The target is IrrE N-terminal-like domain-containing protein, from bacteria.

Target sequence: MTVKTVKKVDTQYATSMSRIEYYLHCRFRVPVIYGEGEESGLYHDNHQISSEDFITINSKQDKESQLHALLHEAGHVILREDGEIHRARFPKVDHNRPTVGHRVDTLREEVMAWELGKSMAKDLHIEIHAEKWHNQRSRALMKYIKWASDPKEYKA

Starting minibinder: MSKPMSFGVMALALEHELNQLPEEIKREGQALIAESGTKDKKEKARIYADFFKAQGVESRRANFVIRKFEKKTQ

The predicted pose of the binder on its target:
Amino acid sequence: MTVKTVKKVDTQYATSMSRIEYYLHCRFRVPVIYGEGEESGLYHDNHQISSEDFITINSKQDKESQLHALLHEAGHVILREDGEIHRARFPKVDHNRPTVGHRVDTLREEVMAWELGKSMAKDLHIEIHAEKWHNQRSRALMKYIKWASDPKEYKA
Amino acid sequence: MSKPMSFGVMALALEHELNQLPEEIKREGQALIAESGTKDKKEKARIYADFFKAQGVESRRANFVIRKFEKKTQ
């Protein structure tokens, strides 16, 4: 793979991530921050998405993995567009102890965020390599499954 | 991953916002952090938020930090 070919591939992912960032900015005013050593996530204060919320994406991973992570976090934003609906779907997700209900609701939100992220890619005409998407999603969900089964042994 | 907001993570967000500002303002904010000598993310977030307010820079995250700090003093 040449230096020119590498730049073309990275440009395609960067363009796709910019489309997602633009959508999130225009609809939700949620910025995306790329940072080394930060776990990818949506930082929020309430069930309802709000204008101080933001997404972080771990930039230490390759661009394709960053794109997938961004789609997943955007899925969380979509889920929180209507805070009353989010509260009804995941009533225990904001609890501060790893009760069975909290763990189950957390896992359920993660699953739905991956599904909405995939739908967003389709809606924005972003091409996804199915096997790589599946593998990244599976690895991410397995961390939550392990944590949900044994929160003393595993961290989500 | 969905995580609750904290002062520490706000420092990351405010640093990002500073880096999007004109170079003169960016350097001034970076100098304030360097002069403080702090490694405490909570203190960094407060310094950034106060700086944005002093510069007249609109920032919803800076406002959030200020509000949360004021609630702790009640």

All structures and binding effects described here are computed predictions, not measurements.

What does Met1→Phe do at the binder's N-terminus?

Result: The predicted stability of the complex is essentially unchanged. Met1 makes backbone hydrogen bonds to target Leu42 and Glu73. Phe1 keeps both, adds one to Ser40, and rests against the target's Glu39, Ser40, Gly41 and Tyr43. The extra contacts bring no clear benefit, so the starting design remains the baseline.

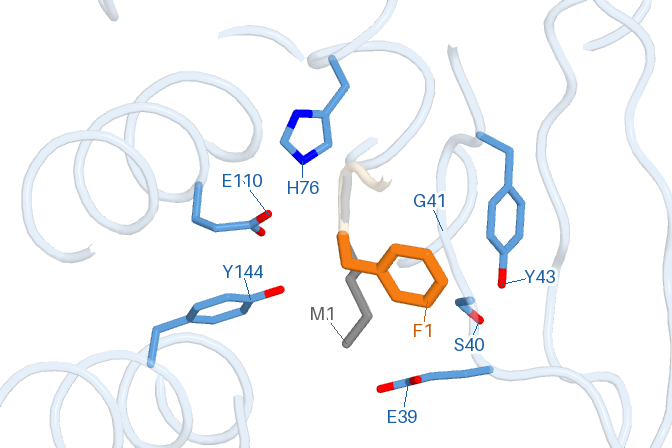
Met1→Phe near target Glu39, Ser40, Gly41 and Tyr43, with the old side chain in gray, the new in orange and target residues in blue. The close-ups each come from a single predicted structure, whose polar contacts are dashed; the text follows the consensus of the predictions, so the two can differ.

How does His16→Ile fare in the binder's first helix?

Result: This mutation is predicted to destabilize the complex severely. His16 lies against Ile33 on a target strand, whereas the variant has no reliable docked arrangement. A flat, polar ring may suit this spot better than a branched hydrocarbon, and His16 stays.

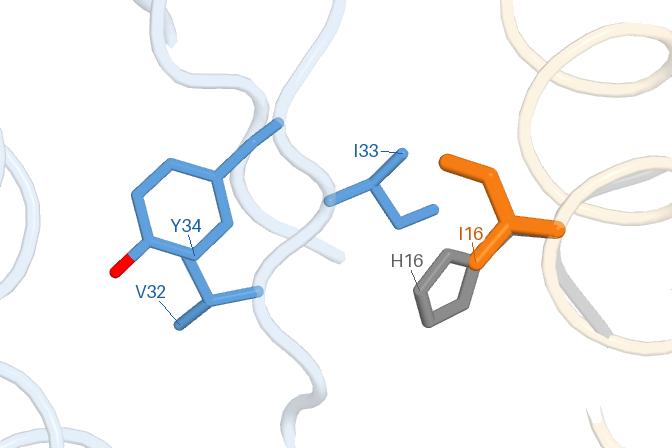
His16→Ile, overlaid on the baseline pose, beside target Val32, Ile33 and Tyr34.

What about Leu12→Phe, one turn earlier in that helix?

Result: The change is predicted to stabilize the complex. Leu12 touches only target Glu38, while Phe12 also reaches Ile33 and Thr56 on the target's strands. The larger ring probably covers nonpolar surface that leucine leaves open. This variant becomes the baseline.

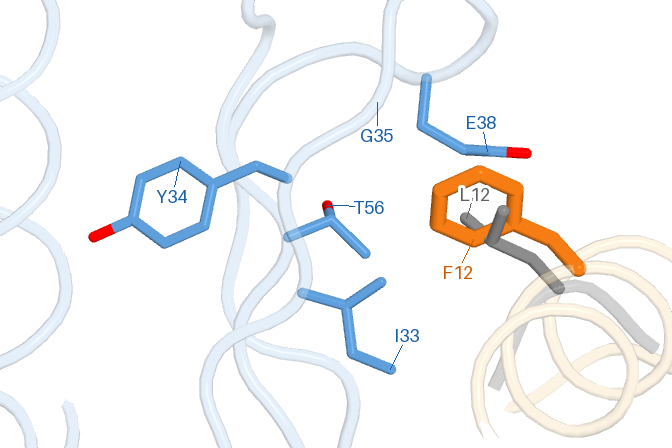
Leu12→Phe with target Ile33, Tyr34, Gly35, Glu38 and Thr56.

What happens with Ala13→Val, next door on the binder?

Result: Valine is predicted to destabilize the complex. Both residues contact target Phe54, and the variant even gains a salt bridge from binder Arg67 to target Glu52. The contacts do not explain the loss, though valine may crowd the spot and is less suited to helices than alanine. Ala13 is retained.

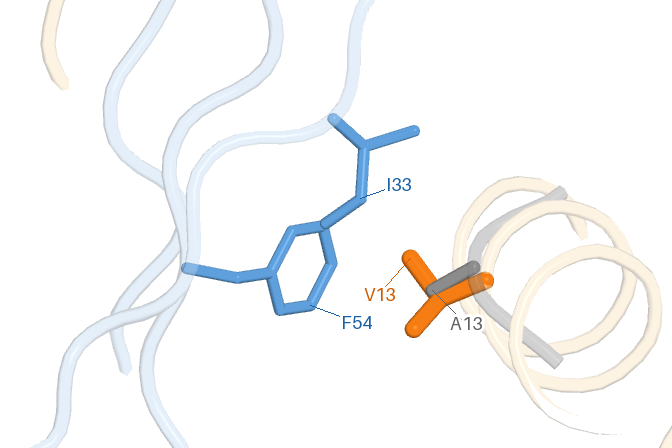
Ala13→Val beside target Ile33 and Phe54.

How does the complex respond to Val9→Tyr, also in the first helix?

Result: It is predicted to be destabilized. Val9 touches both Tyr43 and Phe54 of the target, but Tyr9 keeps only Tyr43. A new contact between binder Met10 and target Glu52 does not compensate. A compact side chain seems to fit better between the two rings, and the baseline stands.

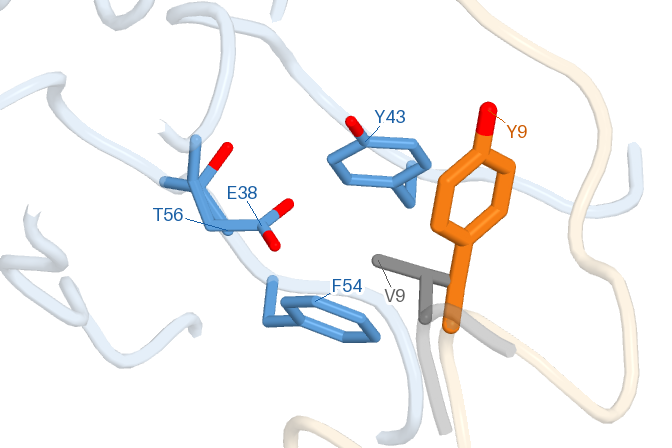
Val9→Tyr among target Glu38, Tyr43, Phe54 and Thr56.

What is the effect of Arg61→Lys in the binder's fourth helix?

Result: The swap is predicted to destabilize the complex and is dropped. Arg61 lies against target Pro31, Glu52 and Phe54 and hydrogen-bonds to the Ser51 backbone. Lys61 retains only Phe54, and binder Phe64 loses touch with target Glu52. Since the charge is the same, arginine's reach and flat, hydrogen-bonding tip probably matter.

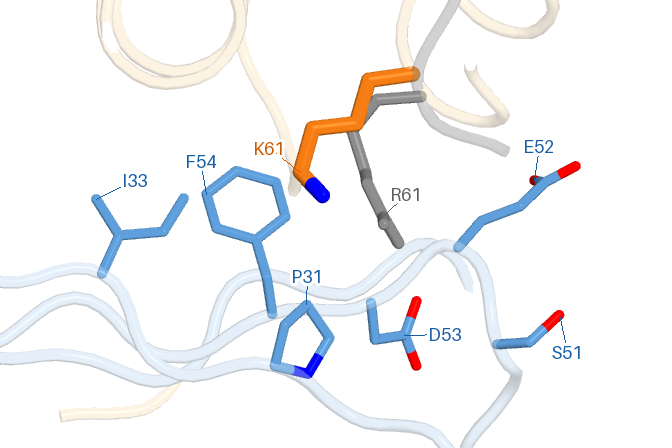
Arg61→Lys with target Pro31, Ser51, Glu52, Asp53 and Phe54.

What follows from Met5→Asn in the binder's N-terminal loop?

Result: The prediction is a strongly destabilized complex, so Met5 stays. Methionine nestles among target Tyr43, His44, Glu52, Asp53 and Phe54, and its backbone hydrogen-bonds to that of His44. With asparagine, the binder cannot be placed with confidence. A short, polar amide is probably a poor substitute for a flexible, nonpolar chain beside aromatic rings.

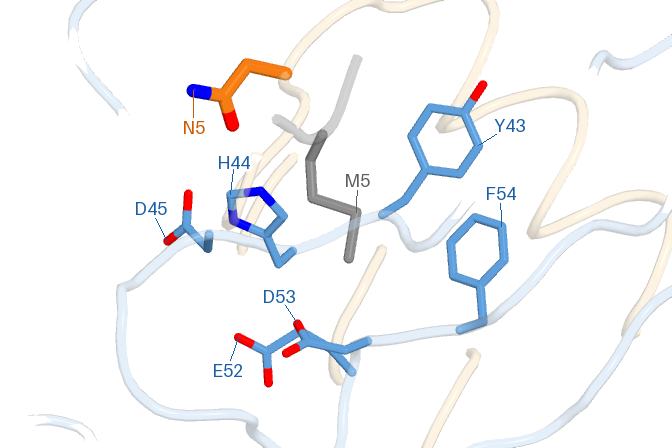
Met5→Asn, overlaid on the baseline pose, near target Tyr43, His44, Glu52, Asp53 and Phe54.

Back in the first helix, what does Phe12→Ala do?

Result: It is predicted to destabilize the complex sharply. The ring that covers target Ile33, Glu38 and Thr56 is gone, and no dependable binding arrangement emerges. With leucine also falling short of phenylalanine, this position appears to reward nonpolar bulk. The baseline keeps Phe12.

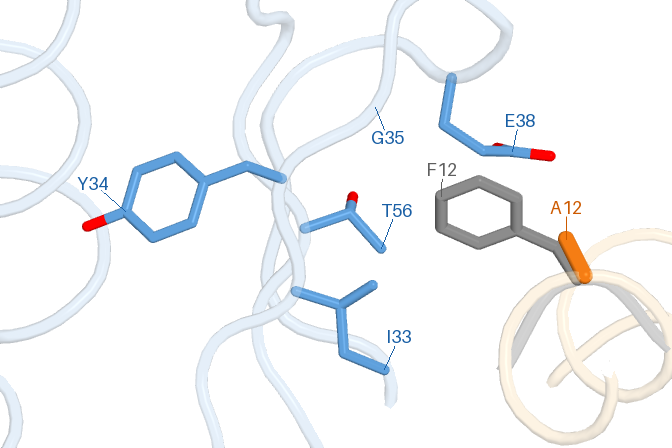
Phe12→Ala, overlaid on the baseline pose, facing target Ile33, Gly35, Glu38 and Thr56.

How does Arg60→Trp play out in the fourth helix?

Result: Tryptophan is predicted to destabilize the complex substantially and is not kept. Arg60 hydrogen-bonds to target Ser51 and touches Glu52. Trp60 contacts Glu52 and Phe54 but loses Ser51, while binder Arg61 loses its own bond to Ser51 and its contact with Glu52. The bulky, neutral ring seems to disturb both arginine sites along this acidic loop.

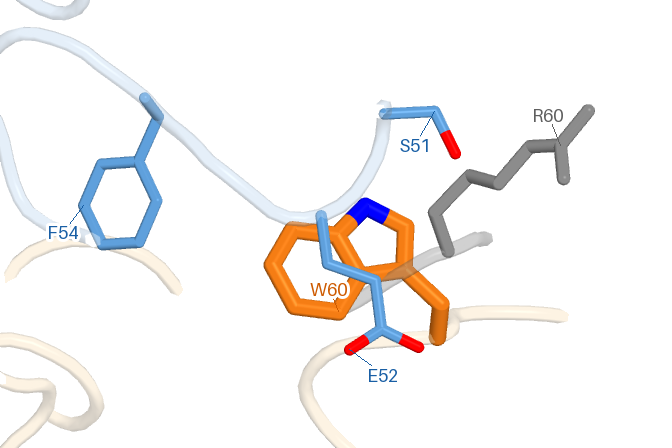
Arg60→Trp beside target Ser51, Glu52 and Phe54.

And Arg61→Asn, at the neighboring binder position?

Result: This step is predicted to destabilize the complex. Asn61 only grazes target Phe54, giving up arginine's contacts with Pro31 and Glu52 and its bond to the Ser51 backbone. Binder Arg67 gains a salt bridge to target Glu52, without rescuing the design. Asparagine is probably too short, and Arg61 remains.

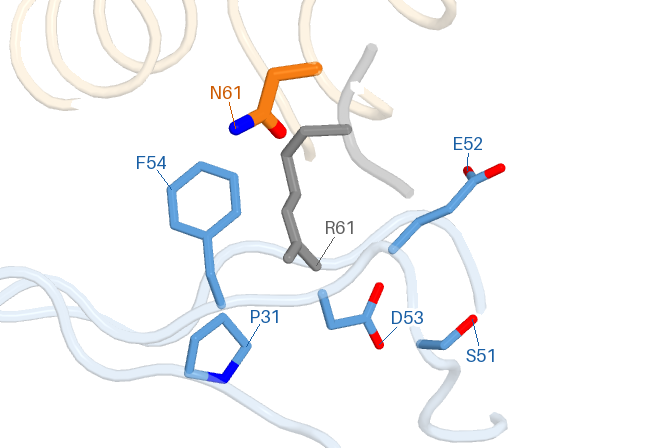
Arg61→Asn with target Pro31, Ser51, Glu52, Asp53 and Phe54.

What comes of Lys3→Arg in the N-terminal loop?

Result: The complex is predicted to be about as stable as before, leaving the baseline in place. Either residue touches target Tyr43 and pairs its backbone with Leu42 and His44, although arginine lacks one further backbone bond to His44. A grip made largely through the main chain may explain the tolerance.

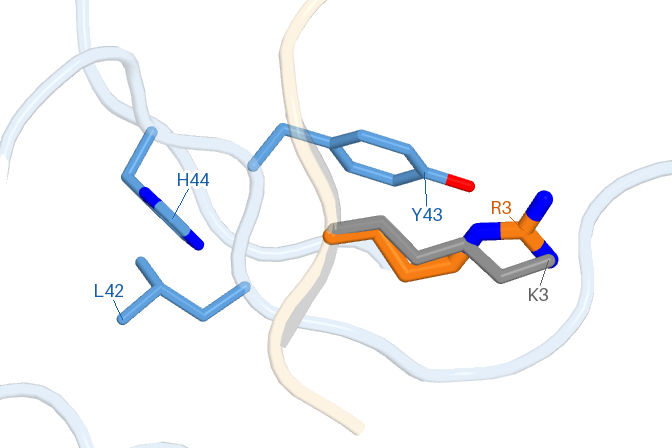
Lys3→Arg alongside target Leu42, Tyr43 and His44.

What does Phe64→Trp bring to the fourth helix?

Result: It is predicted to stabilize the complex markedly and sets a new baseline. Phe64 simply rests against target Asp45 and Glu52. Trp64 keeps the Glu52 contact and hydrogen-bonds to Asp45, as its ring NH allows. Binder Arg67 also forms a salt bridge to target Glu52, but that appears in two unfavorable variants too, so the new hydrogen bond and broader ring are the likelier causes.

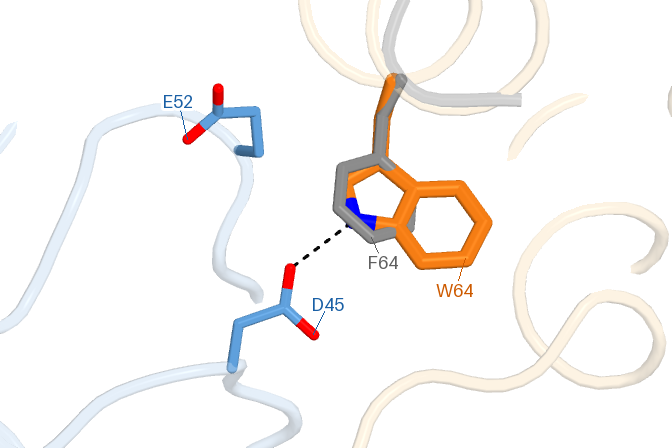
Phe64→Trp next to target Asp45 and Glu52.

What about Ile25→Leu in the binder's second helix?

Result: The predicted effect on the complex is negligible. Neither residue makes lasting contact with the target, and the two are alike in size and hydrophobicity. The baseline keeps Ile25.

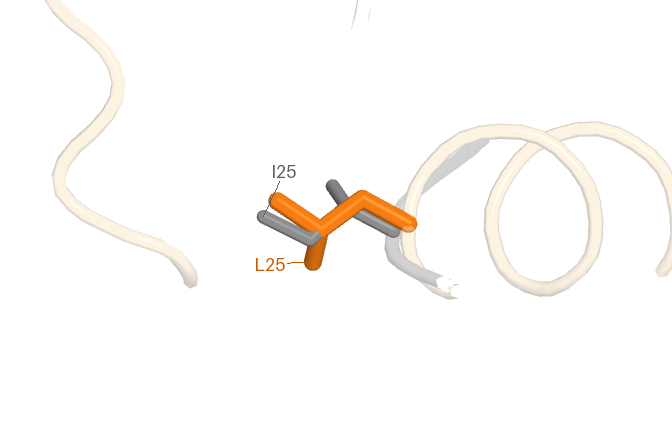
Ile25→Leu, with no target residue close enough to be drawn.

How does Met1→Val fare at the N-terminus?

Result: It is predicted to leave stability much the same and is not carried forward. Val1 preserves the backbone bonds to target Leu42 and Glu73 and adds contacts with Glu39 and Tyr144, while binder Lys3 gains a salt bridge to target Glu39. As with phenylalanine, extra contacts at this end seem to count for little.

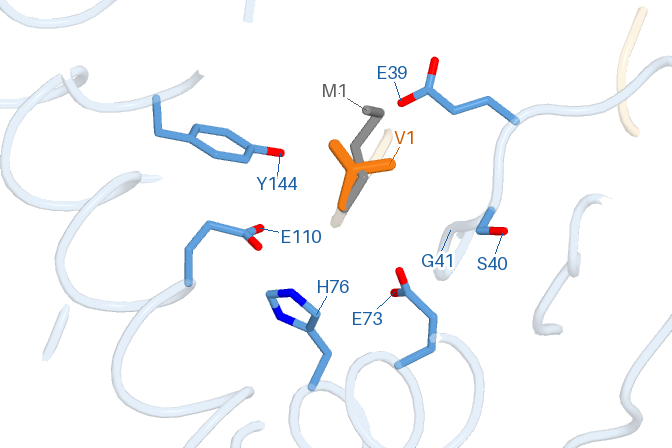
Met1→Val near target Glu39, Ser40, Gly41, Glu73 and Tyr144.

What happens with Leu21→Ala, in the loop after the binder's first helix?

Result: This mutation is predicted to stabilize the complex greatly and enters the baseline. Neither side chain steadily touches the target, yet the binder shifts position. Its Met1 trades backbone bonds with target Leu42 and Glu73 for contact with Asp94, and its Ser2 loses a hydrogen bond to target His44. Binder Lys3 gains a salt bridge to target Glu39, and binder Ser6 a hydrogen bond to target Glu38. The effect is presumably indirect, perhaps through altered packing within the binder.

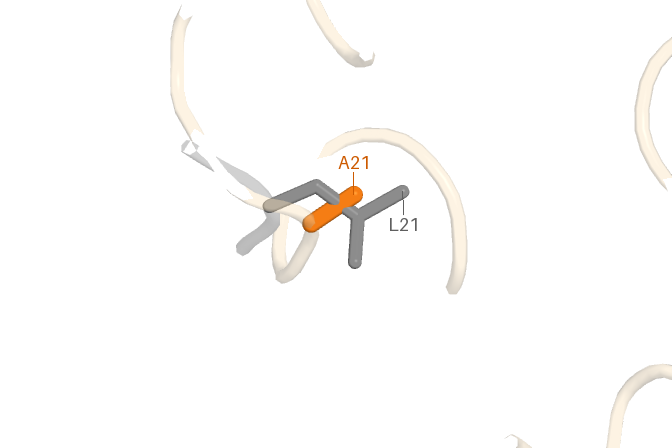
Leu21→Ala, with the old binder overlaid on the new pose and no target residue close enough to be drawn.

What does Met5→Glu do in the N-terminal loop?

Result: Glutamate is predicted to destabilize the complex heavily, so Met5 is retained. In the shifted pose, methionine touches target Tyr43 and Phe54. Glu5 keeps only Tyr43, and binder Met1 loses target Asp94. Together with the asparagine result, this suggests a need for nonpolar character, and negative charge may be especially unwelcome on this acidic face.

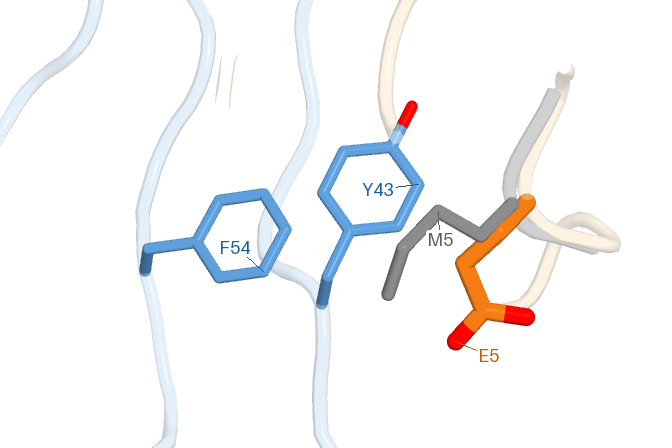
Met5→Glu beside target Tyr43 and Phe54.

The best design overall carries Leu12→Phe + Phe64→Trp + Leu21→Ala. Its interface is modelled with confidence, and it is predicted to form a much more stable complex than the starting design.

Final minibinder: MSKPMSFGVMAFALEHELNQAPEEIKREGQALIAESGTKDKKEKARIYADFFKAQGVESRRANWVIRKFEKKTQ

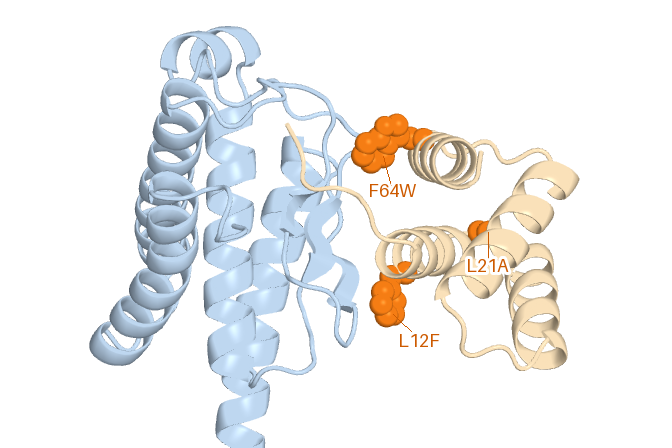
The whole final complex, with the target in pale blue, the binder in pale orange and the side chains that differ from the start as orange spheres.

The predictions favor a binder that covers the target's Tyr43, Phe54 and Ile33 with well-fitted side chains. That means flexible, nonpolar methionine at binder position 5, compact valine at 9 and alanine at 13, a large phenylalanine ring at 12, and histidine at 16.

Around this patch, they favor hydrogen-bond donors and positive charge. In the final model, binder Arg60 forms a salt bridge with target Glu52, and binder Arg61 bonds to the target backbone at Arg29, Ser51, Glu52 and Asp53. Binder Trp64 serves both roles, lying against target Tyr43 and Phe54 while hydrogen-bonding to Asp45. Alanine at binder position 21 helps from outside the interface, whereas positions 1, 3 and 25 tolerate the swaps tried.

The predictions argue against polar or acidic residues at binder position 5, extra bulk at 9 or 13, a small residue at 12, isoleucine at 16, and replacing Arg60 with tryptophan or Arg61 with lysine or asparagine.